Q: The target is a bacteriophage protein from Burkholderiaceae, possibly one domain of it: MPRRPEVIIKQARERIERIRETLNAIDYLCSGTLLERMKVCGKPGCRCAQDPDARHGPYYEWGHMKGGKLVHRTVSPKQAAVLRHAIANYRKAKKLMQEWEDETERLIDAEAPRKP

The starting minibinder is: GYKLSKKQKEFLEDMVELSIEMEEHNASLSVFKEFFNHIKEFASDYFPPDYFKDILIDFYKDNGEKIPKKLEKVLSQ

The predicted pose of the binder on its target:
Amino acid sequence: MPRRPEVIIKQARERIERIRETLNAIDYLCSGTLLERMKVCGKPGCRCAQDPDARHGPYYEWGHMKGGKLVHRTVSPKQAAVLRHAIANYRKAKKLMQEWEDETERLIDAEAPRKP
Amino acid sequence: GYKLSKKQKEFLEDMVELSIEMEEHNASLSVFKEFFNHIKEFASDYFPPDYFKDILIDFYKDNGEKIPKKLEKVLSQ
């Protein structure tokens, strides 16, 4: 048996309020991913080009969409730590927005007139 | 079965998330080719190169995620 409409509405509104509070607390926000890589430096005579174990790094790379393109940027370890936090926030925000959409649908359905 | 380390799982999760973001931005087929070639380079330290496509496809399935159509085209080659 489905729950009573007024219970559904109350619970959906309470969940939406918690979602809004969580979104409001987000400080840093970046889309994309953060990857670790080793790479060659390109200097003439450096062994990094000939020996995989002599490659330089680690380097951190932020990949994200910008202007319709996939952009990759090398970032410092300190920047990588901030980006990791910001990317986690972005993924959390996306999930919360989807949950908010689901709760709104519950409200729309529960607020509809009952059929005889 | 292939057992995934924590770092292998995190890599695959990140690739799935980025591919979804690319689809949301209507990335072209060429951008998806660039994406796959780029991640294949990173993946060579973690996975056998001949099996990486299958590992990635299985990971999408295991996480209930749909592979973007353009990435499916890249993977089918």

A: All structures and binding outcomes here are computed predictions, not measurements.

Q: The binder's Met15 rests on target Leu35, and its Met22 on target Met65 and Leu70. How would valine in place of Met15, with phenylalanine in place of Met22, change engagement?

A: Predicted engagement weakens, and the binder has no reliable placement. The flexible methionines may fit better than stiffer side chains, but neither change is tested alone.

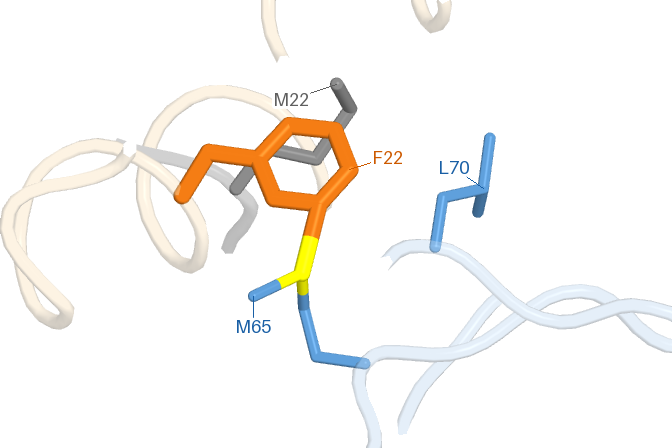
Phenylalanine (orange) in place of Met22 (gray), with target Met65 and Leu70 (blue). Each close-up shows one of several predicted models, with close polar atoms joined by dashes; only those that persist from model to model count as bonds in the text.

Q: Binder Phe35 lies against target Leu70. Is leucine in its place harmful or helpful?

A: Harmful, by prediction. No convincing complex forms, so there are no contacts to explain why.

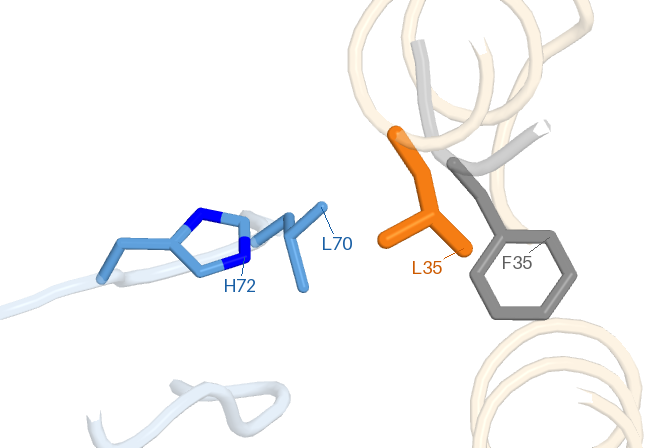
Leucine in place of Phe35, with target Leu70 and His72.

Q: Binder Glu17 touches target Arg91, and Leu18 touches target Thr33 and Leu70. Do aspartate in place of Glu17 and asparagine in place of Leu18 improve recognition?

A: No, modelled recognition worsens, and the docking becomes uncertain. Either the shorter acid or the added polarity could be responsible.

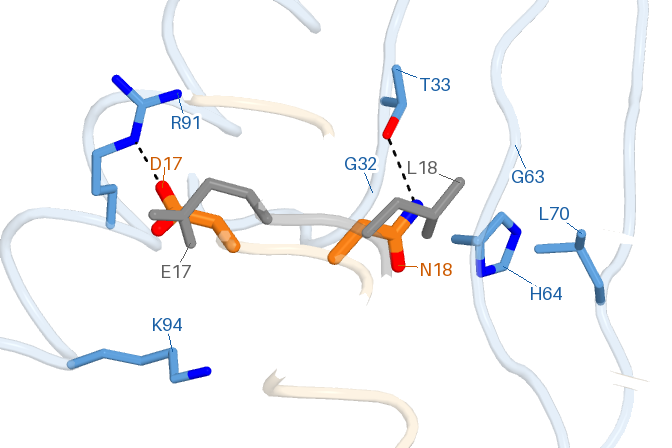
Aspartate in place of Glu17 and asparagine in place of Leu18, with target Thr33, Leu70 and Arg91.

Q: Glu34, on the binder's second helix, has no steady target contact. Does lysine in its place improve, impair or maintain binding?

A: It is expected to maintain it. Lysine finds no lasting partner either, which probably explains why reversing the charge matters little. Glu34 stays.

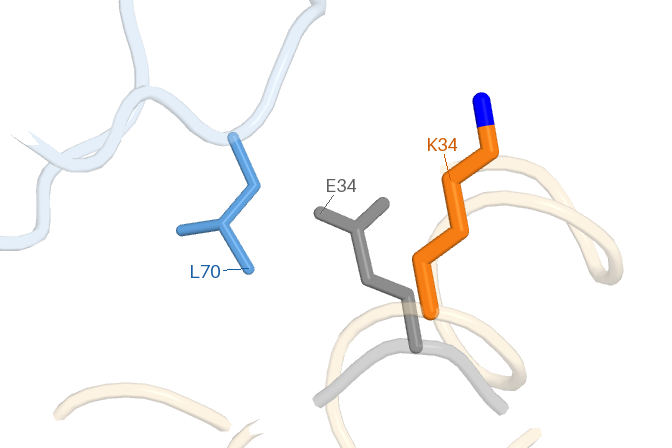
Lysine in place of Glu34, with target Leu70.

Q: Binder Phe42 covers Leu35, Glu36 and Arg37 on a target strand. Would isoleucine in its place make binding worse or better?

A: Better, as predicted, and this becomes the working design. Ile42 keeps only the Arg37 contact. A smaller hydrophobic group may sit more easily against the strand, though the contacts alone don't explain the gain.

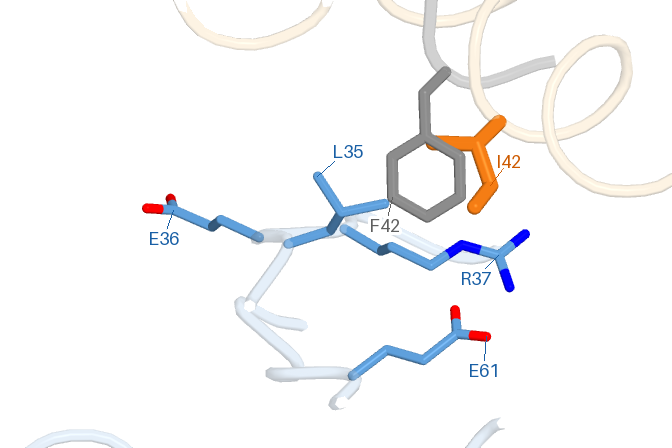
Isoleucine in place of Phe42, with target Leu35, Glu36 and Arg37.

Q: How does a variant with aspartate in place of Phe35, which touches target Leu70, compare with the working design?

A: Its computed affinity is similar, so it is not kept. Aspartate still meets Leu70, while binder Lys7 gains a salt bridge to target Glu36 and binder Leu18 reaches target Thr33. The ring seems dispensable in this setting.

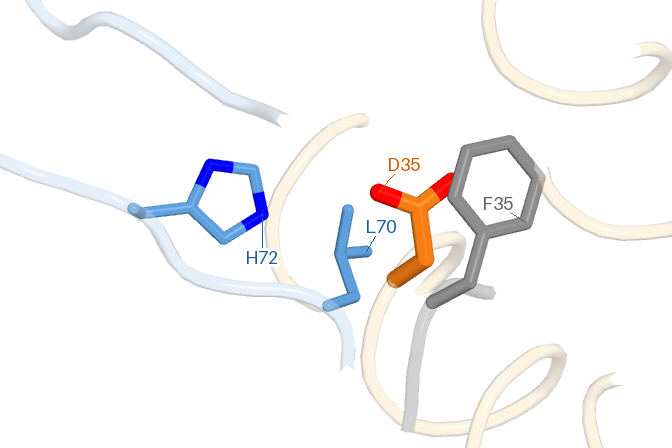
Aspartate in place of Phe35, with target Leu70 and His72.

Q: Binder His38 hydrogen-bonds to target Glu61 and His72 and leans on the latter. How would aspartate in its place affect engagement?

A: It weakens predicted engagement, leaving no dependable binding arrangement. Aspartate lacks the ring and may be repelled by Glu61.

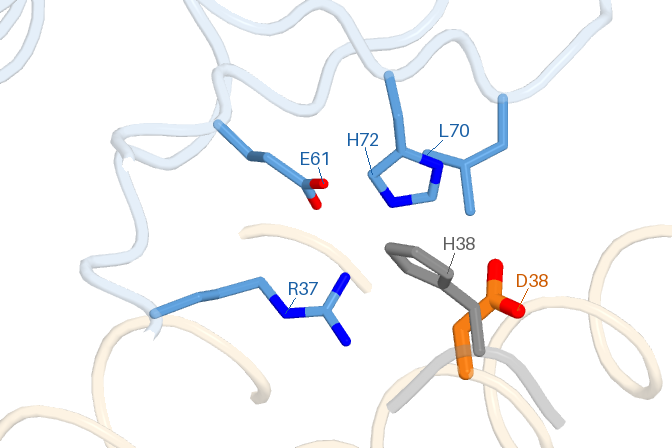
Aspartate in place of His38, with target Glu61 and His72.

Q: Binder Lys7 grazes target Glu36. Is asparagine in its place helpful or harmful, together with serine in place of His38, the partner of target Glu61 and His72?

A: The pair is predicted to be harmful, with the binder's position unresolved. Serine may be too short to bridge those partners, although losing Lys7 could contribute.

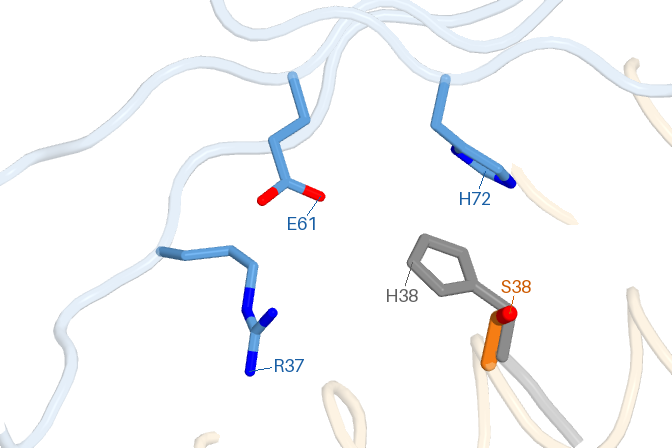
Serine in place of His38, with target Glu61 and His72.

Q: Binder Glu24 forms a salt bridge with target Lys94. Does recognition improve with glutamine in its place and glutamate in place of His38, beside target Glu61 and His72?

A: No, computed recognition worsens, and no clear docking emerges. Removing a charge pair and putting an acid near Glu61 are both plausible costs.

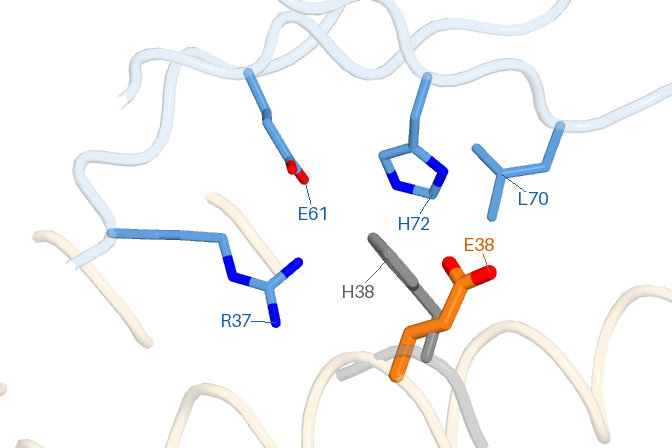
Glutamate in place of His38, with target Glu61 and His72.

Q: Would tryptophan in place of His38, facing those same two partners, improve, impair or maintain binding?

A: It likely improves binding, the prediction says, and is carried forward. Trp38 keeps both hydrogen bonds and the packing against His72, and adds target Leu35 and Gly63. The larger ring probably fills more space while still donating a hydrogen bond. Binder Leu18, Val31 and Glu34 gain contacts with target Thr33, Met65 and His72 respectively, while binder Leu18 and Met22 leave target Leu70.

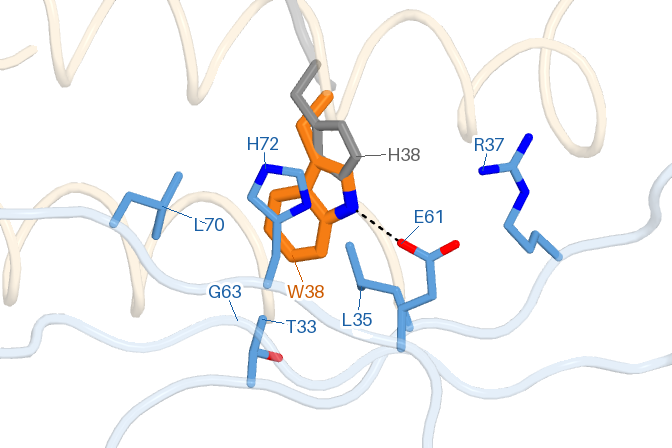
Tryptophan in place of His38, with target Leu35, Glu61, Gly63 and His72.

Q: Binder Leu18 now touches target Thr33, while Asp45 contacts target Met38 and pairs with target Arg55. Would glycine in place of Leu18 and glutamate in place of Asp45 be better or worse?

A: Neither, in the model, so both are dropped. Gly18 hardly reaches Thr33. Glu45 holds on to Met38 but moves its salt bridge to target Arg37. Added packing by binder Glu21 and Trp38 may offset the missing leucine.

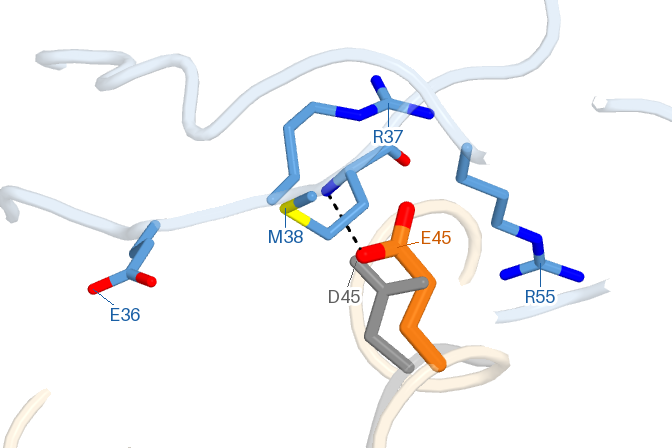
Glutamate in place of Asp45, with target Arg37, Met38 and Arg55.

Q: Binder Asp14 pairs with target Arg91, and Phe35 meets target Leu70. How does a variant with glutamate in place of Asp14 and leucine in place of Phe35 compare?

A: It leads in predicted affinity and becomes the working design. Glu14 keeps the salt bridge, hydrogen-bonds to target Thr33 and lies against target Thr33 and Leu35. The new leucine still touches Leu70. Glutamate's extra reach may help, but it is not tested alone, and contacts also shift elsewhere.

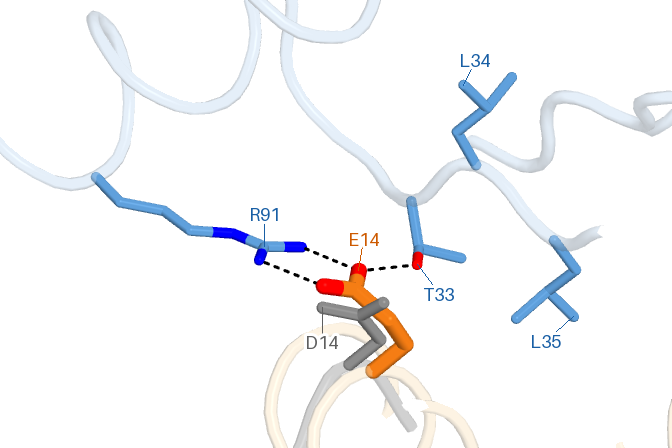
Glutamate in place of Asp14, with target Thr33, Leu35 and Arg91.

Q: Binder His25 rests on target Met65. What would glutamate in its place do to engagement?

A: Modelled engagement is about unchanged, and His25 stays. Glutamate also rests on Met65, suggesting this contact needs no ring.

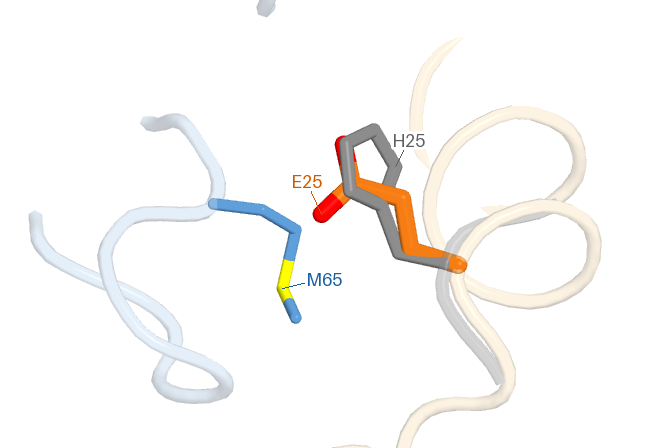
Glutamate in place of His25, with target Met65.

Q: Binder Trp38 spans target Leu35, Glu61, Trp62, Gly63 and His72. Is leucine in its place harmful or helpful?

A: Very harmful to predicted binding. Leucine touches only His72 and makes neither hydrogen bond, and a few gains elsewhere don't compensate. Hydrophobicity alone appears insufficient here.

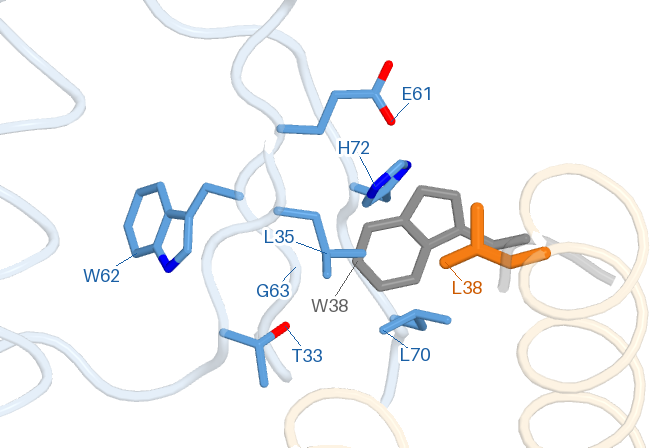
Leucine in place of Trp38, with target Leu35, Glu61, Trp62, Gly63 and His72.

Q: Binder Tyr46 hydrogen-bonds to the backbone of target Glu36. Does leucine in its place improve recognition?

A: No, computed recognition is essentially unaffected. Leucine makes no steady contact, so that bond probably contributes little. Tyr46 remains.

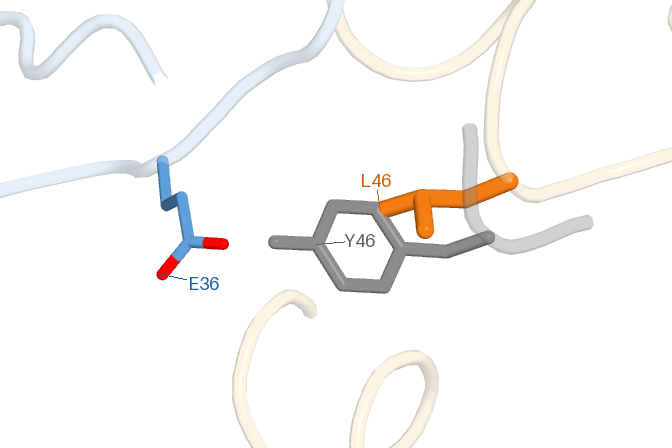
Leucine in place of Tyr46, with target Glu36.

Q: The binder's Leu35 touches target Leu70, and its Glu41 pairs with target Arg37. What is the estimate for lysine in place of Leu35 with aspartate in place of Glu41?

A: Binding is expected to improve, and both changes are kept. Lys35 still lies against Leu70, presumably through its hydrocarbon stem, while Asp41 only brushes Arg37. Binder Met15, Leu18 and Glu21 regain target Leu35, Leu70 and Ser31 respectively. The first helix may settle better, but neither change can be credited separately.

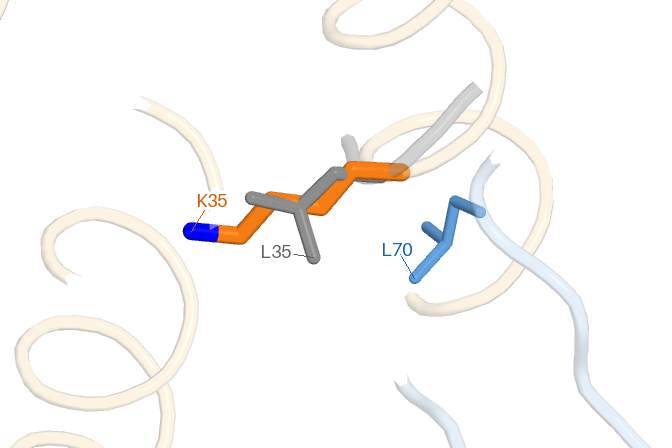
Lysine in place of binder Leu35, with target Leu70.

Q: Binder Val31 touches target Met65, Lys69 and Leu70, the last shared with binder Lys35. Would leucine in place of both Val31 and Lys35 make binding worse or better?

A: Worse, by prediction. Leu31 retains only Lys69, and binder Glu21 loses target Met65, although position 35 keeps its contact and binder Asp41 gains a salt bridge. Extra bulk at 31 may disturb the fit, but losing lysine could also matter.

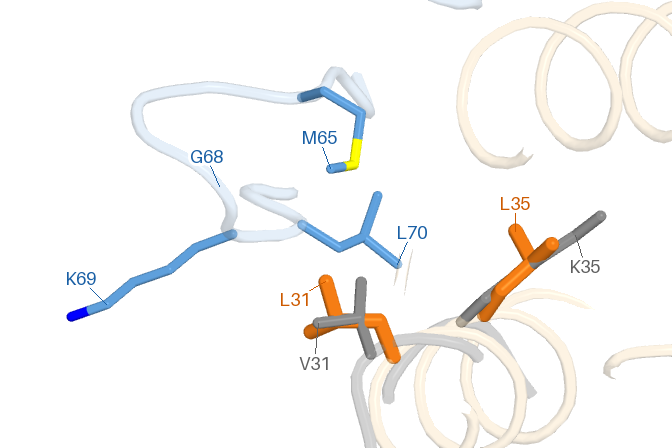
Leucine in place of Val31 and Lys35, with target Met65, Lys69 and Leu70.

Q: Which design comes out best overall?

A: The one carrying Glu14, Lys35, Trp38, Asp41 and Ile42. It is predicted to bind far better than the start, with a confidently modelled interface: GYKLSKKQKEFLEEMVELSIEMEEHNASLSVFKEKFNWIKDIASDYFPPDYFKDILIDFYKDNGEKIPKKLEKVLSQ

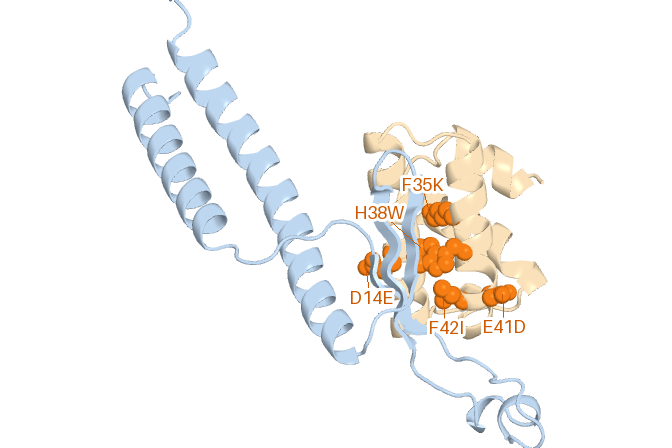
The final complex, with the target pale blue, the binder pale orange and side chains that differ from the start as orange spheres.

Q: What does this target want from a binder?

A: The predictions favor two helices covering the target's strands, anchored by a large, hydrogen-bonding aromatic at binder position 38, with isoleucine preferred over phenylalanine at 42. Single changes support both choices. Paired changes give weaker support to glutamate at 14, reaching target Thr33 and Arg91, compact valine at 31, and Lys35 with Asp41.

The favored design also keeps binder Met15, Leu18 and Met22 against target Leu35, Leu70 and Met65, and binder Glu24 and Asp45 opposite target Lys94 and Arg55. Binder positions 25, 34 and 46 tolerate the replacements tried, while the preference at 35 seems to depend on the surrounding sequence. Above all, the predictions argue against small, acidic or purely aliphatic side chains at 38.